The target was GlcNAc-PI de-N-acetylase from the Patescibacteria group.

Target sequence: MERLKLDEGARVLVIVAHPDDETIWMGGTIARHKKVQWTLVALCRKSDPDRMPKFKRVAKHYGASGLICDLEDEGVMSIQESISAIQNILRKELPEKKWDVVFTHGANGEYGHPRHKGTHHAVKEMLKTGELKARTAFFFAYRLDEKKKVAIPQENVPRAVELSAKEWRAKRGIMKELYGFEAQSFENRSCAPIETFSKYV

Starting nanobody, numbered sequentially along the chain: ELQLVESGGGLVQAGGSLTVSCAASGRLSSKYSVGWSRQAPGKERELVAVILSDGYIWYADTVKGRFTISRDNAKNTLYLQMNSLKPEDTAMYYCAAYRSGSRGKSYWGQGTQVTVSG

Predicted structure:
Amino acid sequence: MERLKLDEGARVLVIVAHPDDETIWMGGTIARHKKVQWTLVALCRKSDPDRMPKFKRVAKHYGASGLICDLEDEGVMSIQESISAIQNILRKELPEKKWDVVFTHGANGEYGHPRHKGTHHAVKEMLKTGELKARTAFFFAYRLDEKKKVAIPQENVPRAVELSAKEWRAKRGIMKELYGFEAQSFENRSCAPIETFSKYV
Amino acid sequence: ELQLVESGGGLVQAGGSLTVSCAASGRLSSKYSVGWSRQAPGKERELVAVILSDGYIWYADTVKGRFTISRDNAKNTLYLQMNSLKPEDTAMYYCAAYRSGSRGKSYWGQGTQVTVSG
């Protein structure tokens, strides 16, 4: 397991389904790399009067550019149907098609959410065809712990970021103070002190 | 059940001012993010201004500097003060409340019409 490090000035894209995913799965990584040019894309909830303003202030807190879109999130689309919808959104909304690093959801959706899975497949296909270009791409590497009802880091991952106590506290603070998730919520409890990634090959 | 009722809409000349109000059947403070959306004929509904449950205020770029959202806890009422009104501000204005957290539920009023002439 190697430490994940990002170069100063790198142009890095994070594509997530929901406002909160960028923080749950990689908030410590974002906060640690202050000299990276971060672009955060949340595919869902542009029309949500609570979540949309919260995403914007979280992006500002990170010093990141924040884009939010309105992908259907009510379960009407299947995972397969969502793939082309996500690709269409990304074609229209992304400011650029070439990046130094791209991050997105893992194939298992961390805890199985259909929009996380659809996002993984949509982005992976765009990387495969070259429609989205990155020198390196990483996927969140988590799994559901059924006993504790929380998402936890996978073991034996190629890359990880171990958070200090201060960094871990800051990540959970974003979830509580800026997103408003209670300490016992699934979202807050899933904020691990180690952030884990698989590498696109 | 939280119920929301808008009032104060009407016809106003361009450059004028108008305040719309939203009265709530229950307490709007601390647990709710509250705000205003608008919908012009043939257009999609858009967010205009929001007060989050923690007091953070957000405005759409199209209204920044002209509109002010506020609330009066004693009257359990949300306000939108609209200044320097333009014809493109003509719309049905909807009050909304959203209980923040992982299980949010939204409540909407029936709307009040604002028409800007000239």
């Amino acid at each position: 397991m190697e430490r994940l490090k990002l170069d100063e000035g790198a142009r890095v894209l994070v594509i997530v389904a929901h406002p909160d995913d960028e923080t749950i799965w990689m908030g410590g990584t974002i906060a640690r790399h202050k000299k990276v040019q971060w672009t955060l894309v949340a595919l869902c909830r542009k029309s949500d009067p609570d979540r949309m303003p919260k995403f914007k202030r979280v992006a500002k807190h990170y010093g990141a550019s924040g884009l939010i879109c309105d992908l259907e999130d009510e379960g009407v689309m299947s995972i397969q149907e969502s793939i082309s919808a996500i690709q269409n959104i990304l074609r229209k909304e992304l400011p650029e098609k070439k990046w130094d690093v791209v991050f997105t959801h893992g194939a298992n959706g961390e805890y199985g959410h259909p929009r996380h899975k659809g996002t993984h497949h949509a982005v992976k296909e765009m990387l495969k065809t070259g429609e989205l270009k990155a020198r390196t791409a990483f996927f969140f590497a988590y799994r559901l712990d059924e006993k504790k009802k929380v998402a936890i880091p996978q073991e034996n991952v190629p890359r990880a970021v171990e958070l200090s106590a201060k960094e871990w506290r800051a990540k959970r603070g974003i979830m509580k103070e800026l997103y408003g998730f209670e300490a016992q919520s699934f979202e807050n409890r899933s904020c691990a002190p180690i952030e884990t990634f698989s590498k696109y090959v | 059940e939280l119920q929301l009722v808008e009032s104060g809409g009407g016809l106003v000349q361009a450059g004028g001012s108008l305040t719309v109000s939203c009265a709530a059947s229950g307490r709007l403070s601390s647990k709710y993010s509250v705000g205003w959306s608008r919908q012009a004929p043939g257009k999609e509904r858009e967010l205009v201004a929001v007060i989050l449950s923690d007091g953070y205020i957000w405005y759409a770029d199209t209204v920044k500097g002209r509109f002010t959202i506020s609330r009066d806890n004693a009257k359990n009422t949300l306000y939108l003060q609209m200044n320097s009104l333009k014809p493109e501000d003509t719309a049905m204005y909807y009050c909304a409340a959203y209980r923040s957290g992982s299980r949010g539920k939204s409540y909407w009023g029936q709307g009040t019409q604002v028409t800007v002439s000239g």

All structures and binding effects here were predicted by a model, and experiments might show something different.

## Trial 1: Polar residues in CDR2

Leu52His + Tyr56Asp + Trp58Asn ranked far worse than the starting nanobody, which remained the working design. Originally, the binder's Leu52 lay against target Pro53 and Lys54, Tyr56 against target Arg57, and Trp58 against target Met52 and Pro53. His52 instead hydrogen-bonded to target Asp50, while Asp56 and Asn58 found no lasting partners. The binder shifted, and its Asp54 lost a salt bridge to target Arg57. New contacts from CDR3 apparently could not replace the lost nonpolar packing and charge pairing.

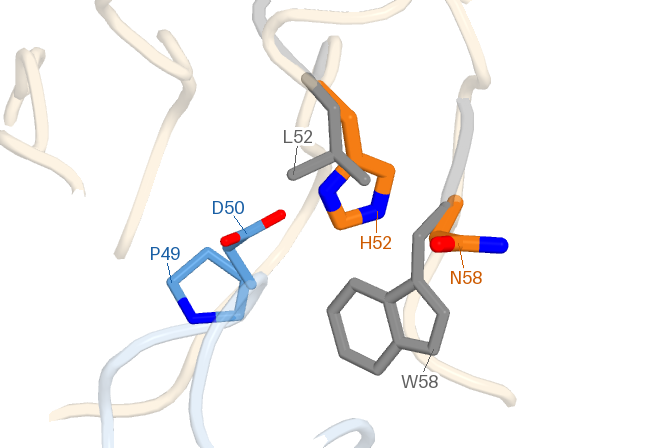
Leu52His and Trp58Asn, with the old binder overlaid on the new pose, old side chains in gray, new ones in orange, and target Pro49 and Asp50 in blue. These views use one predicted model apiece and draw its polar contacts as dashes; the text counts only contacts that most of the models share.

## Trial 2: Positions 33, 50 and 58

Ser33Lys + Val50Leu + Trp58Glu was predicted to be strongly deleterious. The binder's Ser33 had hydrogen-bonded to target Asp50, and Val50 and Trp58 had both touched target Pro53. The variant could not be placed reliably, so its contacts were unknown. Lysine may have been too long for serine's spot, and glutamate was probably a poor cover for a nonpolar patch.

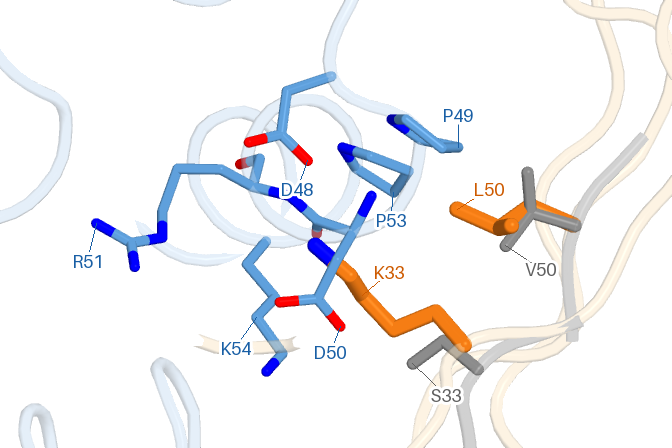
Ser33Lys and Val50Leu, overlaid on the earlier pose near target Pro49, Asp50 and Pro53.

## Trial 3: Threonine at 52

Leu52Thr + Ser100Ala ranked worse. Threonine still reached target Pro53 and Lys54, and binder residue 100 only grazed the target before and after. The shorter, more polar threonine may have covered leucine's patch less well, although the contacts, some of them newly gained elsewhere, showed no obvious defect.

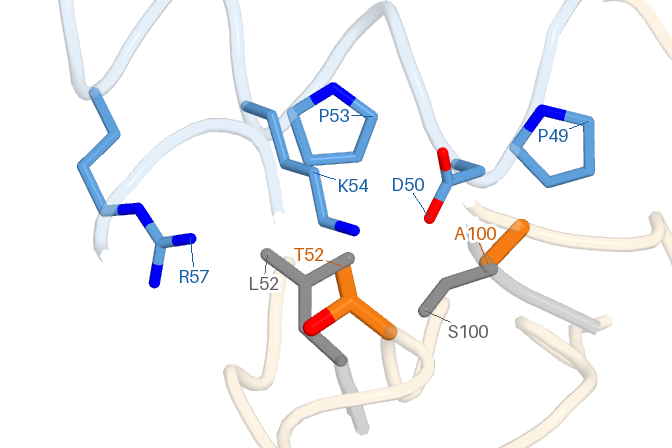
Leu52Thr and Ser100Ala beside target Asp50, Pro53 and Lys54.

## Trial 4: Lysine at 56

Val50Ile + Tyr56Lys was predicted to be deleterious. Binder residue 50 traded target Pro53 for Pro49, and Lys56 hardly reached target Arg57, on which the tyrosine had rested. An aromatic ring can lie favorably against arginine, whereas lysine brings a like charge, a plausible part of the cost.

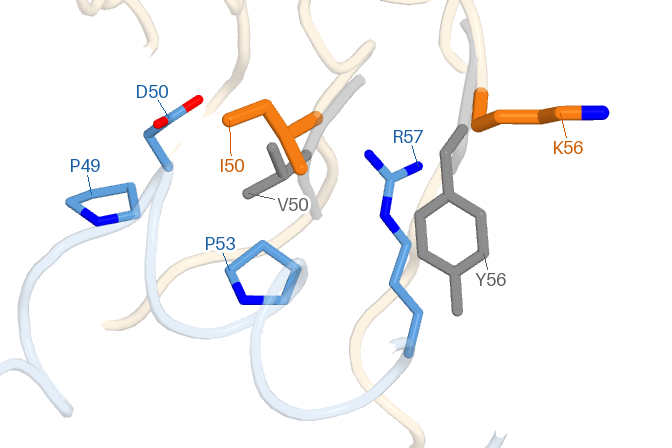
Val50Ile and Tyr56Lys with target Pro49, Pro53 and Arg57.

## Trial 5: Positions 28, 33 and 58

Leu28Ile + Ser33Thr + Trp58Tyr ranked better and became the working design. Thr33 kept the hydrogen bond to target Asp50 and added packing against it, consistent with threonine's extra methyl group. Tyr58 covered target Met52 and Pro53 as tryptophan had, and the binder's framework residue Leu47 now reached that proline too. Binder residue 28 made no persistent contact in either form. Thr33 offered an appealing explanation, but it was never tested alone.

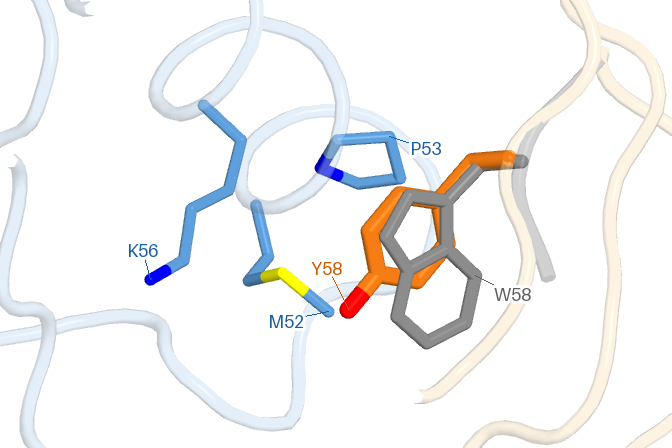
Trp58Tyr alongside target Met52, Pro53 and Lys56.

## Trial 6: Larger side chains in CDR2 and CDR3

Against the new working design, Val50Tyr + Ser100Asn + Gly101His ranked worse. Tyr50 met target Pro49 instead of Pro53. The binder's Ser100, which in this working design hydrogen-bonded to target Lys54, gave way to an asparagine resting on target Asp50. His101 gained a hydrogen bond to target Arg51, but the rearranged contacts did not add up to an advantage.

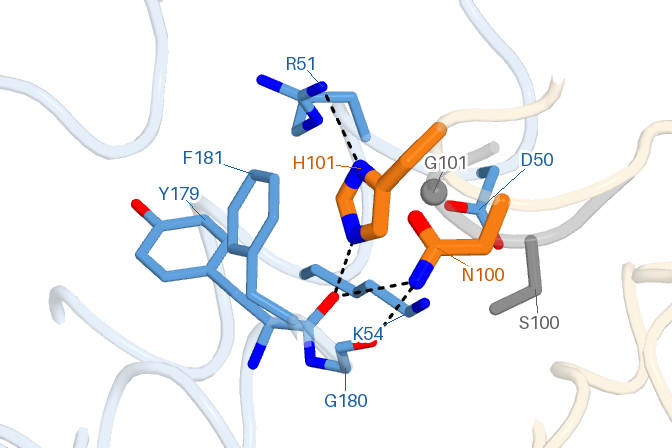
Ser100Asn and Gly101His near target Asp50, Arg51, Lys54 and Phe181.

## Trial 7: Positions 33, 52 and 54

Thr33Tyr + Leu52Glu + Asp54Gln was predicted to be highly deleterious. No dependable binding arrangement emerged. The mutations put a bulky ring where threonine had bonded to target Asp50, a charge where leucine had covered target Pro53, and a neutral amide where aspartate had paired with target Arg57. Any of these could have contributed.

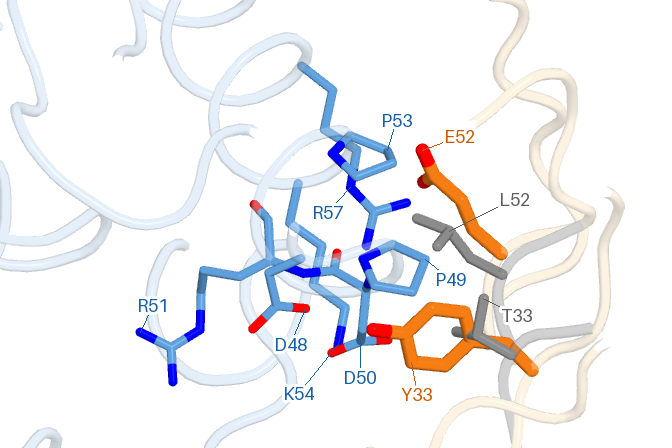
Thr33Tyr and Leu52Glu, superimposed on the earlier pose with target Asp50, Pro53 and Lys54.

## Trial 8: Phenylalanine at 58

Ser29Thr + Tyr58Phe was predicted to be neutral and was not carried forward. Binder residue 29 had no stable partner either way. Phe58 preserved the packing on target Met52 and Pro53 and also touched target Lys56, suggesting that the ring mattered more here than tyrosine's hydroxyl.

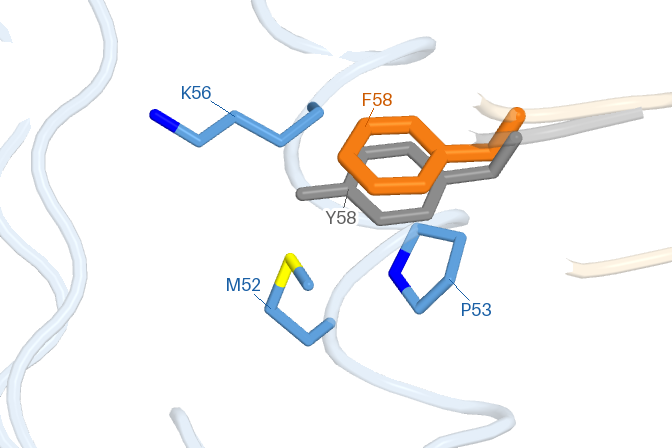
Tyr58Phe next to target Met52, Pro53 and Lys56.

## Trial 9: Exchanging leucine and tyrosine

Leu52Tyr + Tyr98Leu ranked far worse. In the working design, Leu52 sat on target Pro53 and Lys54, and Tyr98 on target Pro49. The variant's position on the target was uncertain. A tyrosine may have been too large for leucine's space, though its effect could not be separated from the change at 98.

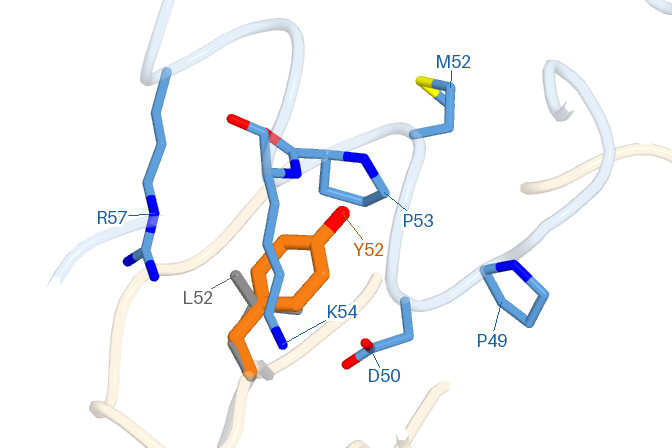
Leu52Tyr, placed on the earlier pose beside target Asp50, Pro53 and Lys54.

## Trial 10: Removing CDR3 hydroxyls

Tyr98Phe + Ser100Gly ranked about level with the working design, which was retained. Phe98 leaned on target Pro49 just as tyrosine had, while Gly100 gave up the hydrogen bond to target Lys54. Neither hydroxyl seemed essential, perhaps because water can satisfy polar groups at the edge of an interface.

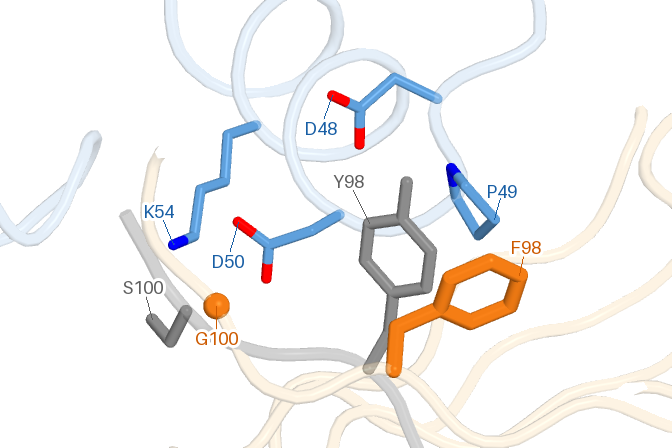
Tyr98Phe and Ser100Gly with target Pro49, Asp50 and Lys54.

## Trial 11: Exchanging an acid and a ring

Asp54Tyr + Tyr56Glu was predicted to be strongly deleterious. Tyr54 lost the salt bridge to target Arg57 but packed against it and against target Glu177 and Leu178, while Glu56 took over the bridge. The binder's Ser53 and Arg99 also gained polar contacts with target Lys54 and Glu182, respectively. These contacts did not explain the large drop.

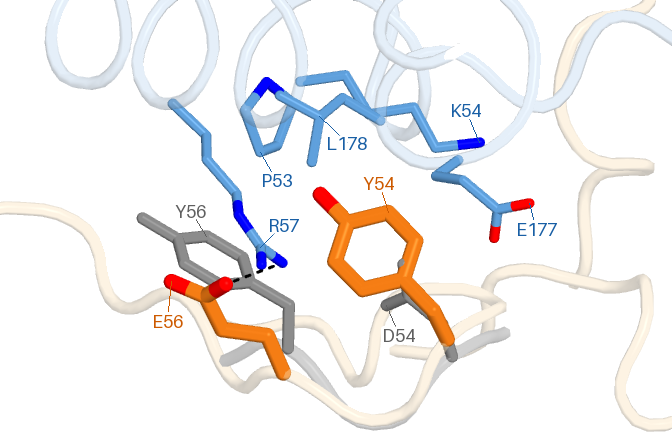
Asp54Tyr and Tyr56Glu around target Arg57, Glu177 and Leu178.

## Trial 12: Positions 58, 99 and 101

With Tyr58Ile + Arg99Lys + Gly101Tyr, the design ranked far worse. The complex was too uncertain for new contacts to be assigned. Isoleucine removed the ring covering target Met52 and Pro53, and Tyr101 added bulk where glycine had skimmed target Asp50, Lys54 and Phe181. Either seemed a likelier cause than replacing the binder's Arg99, which had no regular partner.

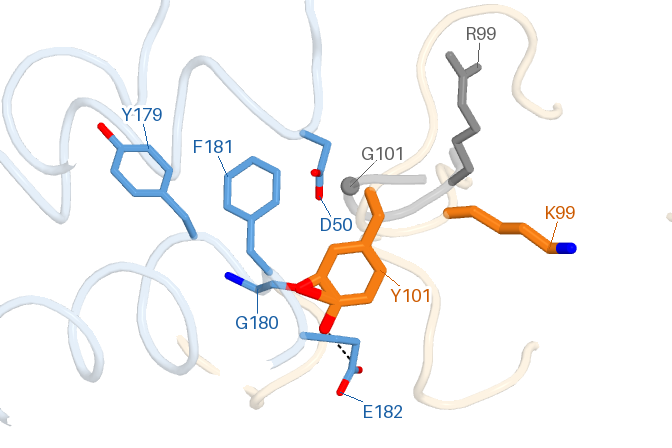
Gly101Tyr and Arg99Lys near target Asp50, Phe181 and Glu182.

## Trial 13: Positions 28, 105 and 106

Ile28Leu + Lys105Pro + Ser106Ala was predicted to be neutral, leaving the working design unchanged. None of these binder positions engaged the target consistently before or after, which probably explained why even a backbone-restricting proline was tolerated.

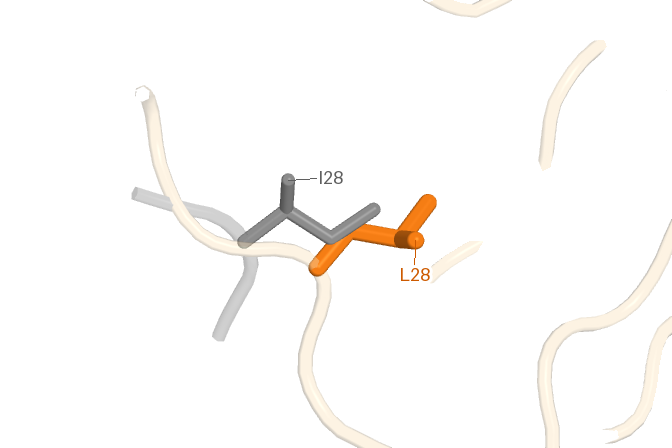
Ile28Leu, with no target residue close enough to be drawn.

## Trial 14: Serines in CDR2

Val50Ser + Tyr58Ser ranked worse. Ser50 exchanged packing on target Pro53 for a hydrogen bond to the backbone of target Pro49. Ser58 still touched target Pro53 but no longer reached Met52. Small polar side chains probably left this greasy surface less well covered.

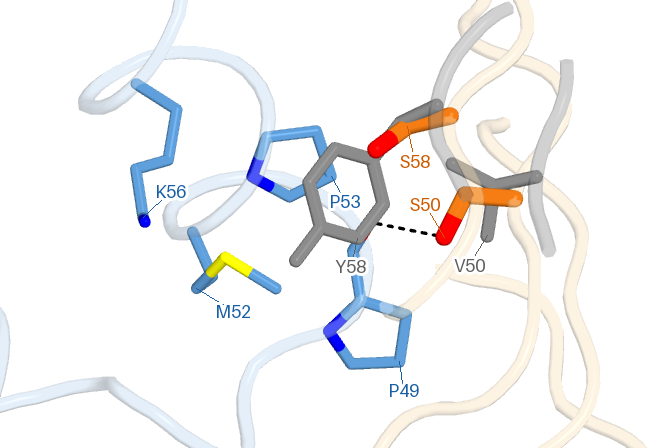
Tyr58Ser and Val50Ser beside target Pro49, Met52 and Pro53.

## Trial 15: Glutamine at 33, aspartate at 52

Thr33Gln + Leu52Asp was predicted to be highly deleterious, and no trustworthy pose was found. Glutamine can form hydrogen bonds but may have been too long to reproduce threonine's fit against target Asp50. Aspartate removed the hydrocarbon lying on target Pro53 and Lys54, and may also have been repelled by target Asp50.

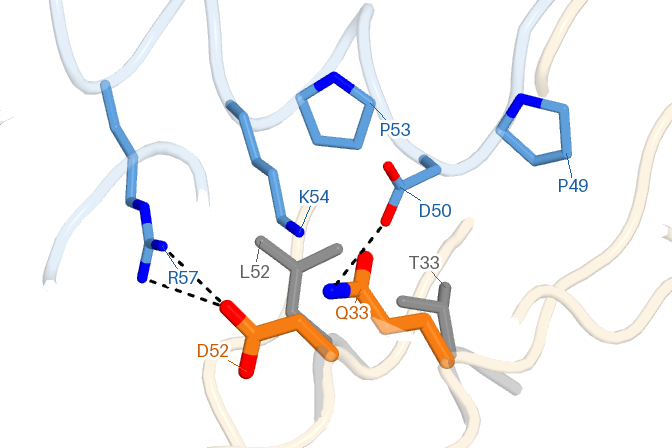
Thr33Gln and Leu52Asp, overlaid on the earlier pose with target Asp50, Pro53 and Lys54.

## Trial 16: Positions 50, 56 and 98

Val50Tyr + Tyr56Glu + Tyr98Asn ranked about the same as the working design and was not adopted. The binder shifted, with Tyr50 and Asn98 against target Pro49 and Glu56 forming a salt bridge to target Arg57. Its Lys31 paired with target Glu182, and its Ser53 hydrogen-bonded to target Lys54, which Leu52 no longer touched. Tyr50 and Glu56 had each appeared in poorer variants, so their effects probably depended on the accompanying mutations and the pose.

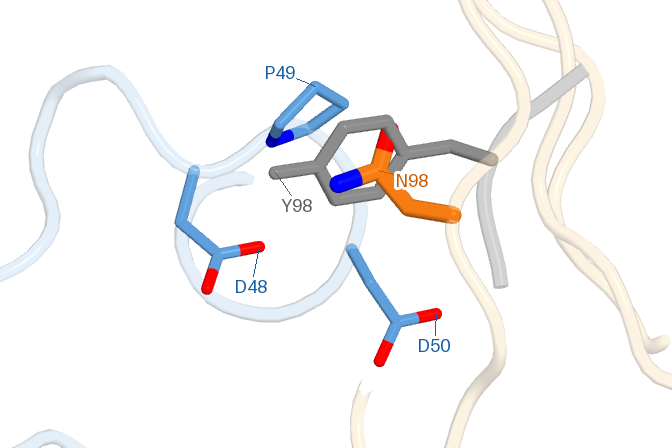
Tyr98Asn alongside target Asp48, Pro49 and Asp50.

## Trial 17: Positions 103 and 106

Arg103Gly + Ser106Thr was predicted to be beneficial, and both mutations entered the working design. Thr106 settled against target Pro49, whereas serine had made no lasting contact. Binder residue 103 had no steady partner in either form, although glycine may have let CDR3 bend differently. Elsewhere, the binder's Leu52 gained contact with target Asp50, while its Leu47, Tyr98 and Ser100 let go of target Pro53, Pro49 and Lys54, respectively. The gain could have come from either mutation or both.

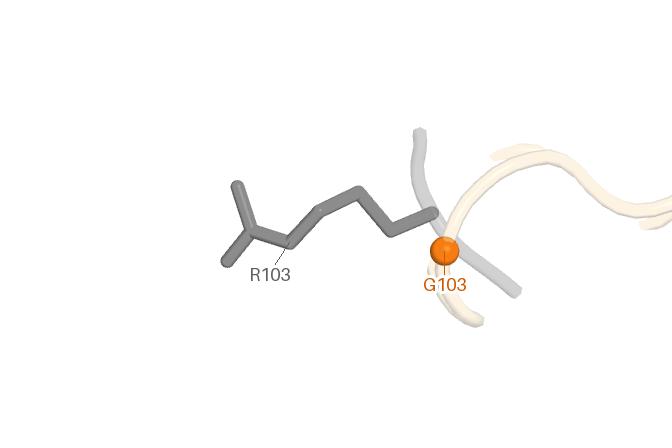
Arg103Gly, with no target residue near enough to show.

## Trial 18: Aspartate at 52, phenylalanine at 58

Leu52Asp + Tyr58Phe ranked far worse, and the binder could not be positioned with confidence. Its Leu52 had been nestled against target Asp50, Pro53 and Lys54. Because Phe58 had been tolerated in trial 8, Asp52 was the likelier cause, replacing nonpolar packing with a negative charge near a target acid.

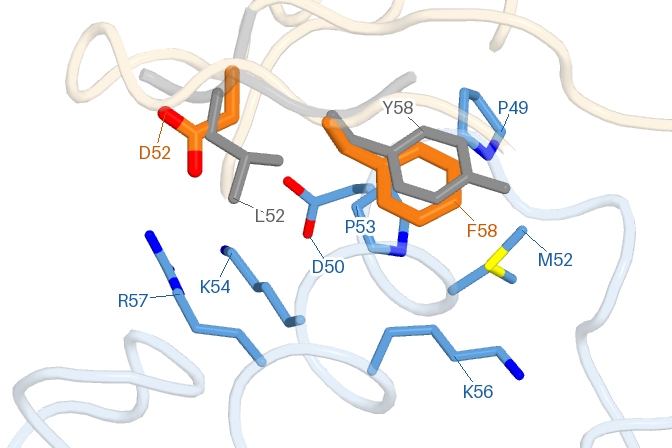
Leu52Asp and Tyr58Phe, superimposed on the earlier pose near target Asp50, Met52, Pro53 and Lys54.

## What the predictions favor

The best design came from trial 17 and carried Leu28Ile + Ser33Thr + Trp58Tyr + Arg103Gly + Ser106Thr. It ranked far better than the start, and its interface was predicted with confidence.

Final sequence: ELQLVESGGGLVQAGGSLTVSCAASGRISSKYTVGWSRQAPGKERELVAVILSDGYIYYADTVKGRFTISRDNAKNTLYLQMNSLKPEDTAMYYCAAYRSGSGGKTYWGQGTQVTVSG

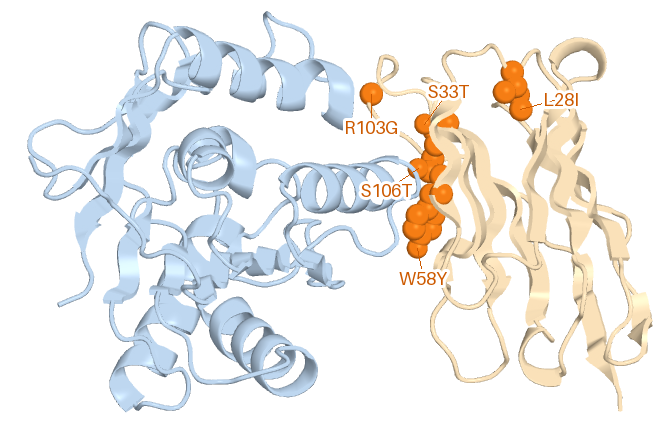
The whole final complex, with the target in pale blue, the binder in pale orange and side chains that differ from the start as orange spheres.

The predictions favor a binder that covers the target's nonpolar Pro49, Met52 and Pro53 while supplying polar partners for its Asp50 and Arg57. On the binder, that means leucine at 52 and an aromatic ring at 58, supported by Leu47 and Val50, with Ala96 and Thr106 against target Pro49. Position 33 suits a small hydroxyl-bearing residue that can hydrogen-bond to target Asp50. Target Arg57 is well served by a salt bridge from Asp54 and packing from Tyr56.

Binder positions 50, 56 and 98 allowed alternatives in some combinations, and 28, 29 and 105 appeared permissive. Every variant that replaced Leu52 or Asp54, put a long or bulky residue at 33, or removed the ring at 58 ranked lower, though always with other mutations present. The predictions therefore favor avoiding those changes and keeping the nonpolar patch covered, even when a substitution offers an extra hydrogen bond.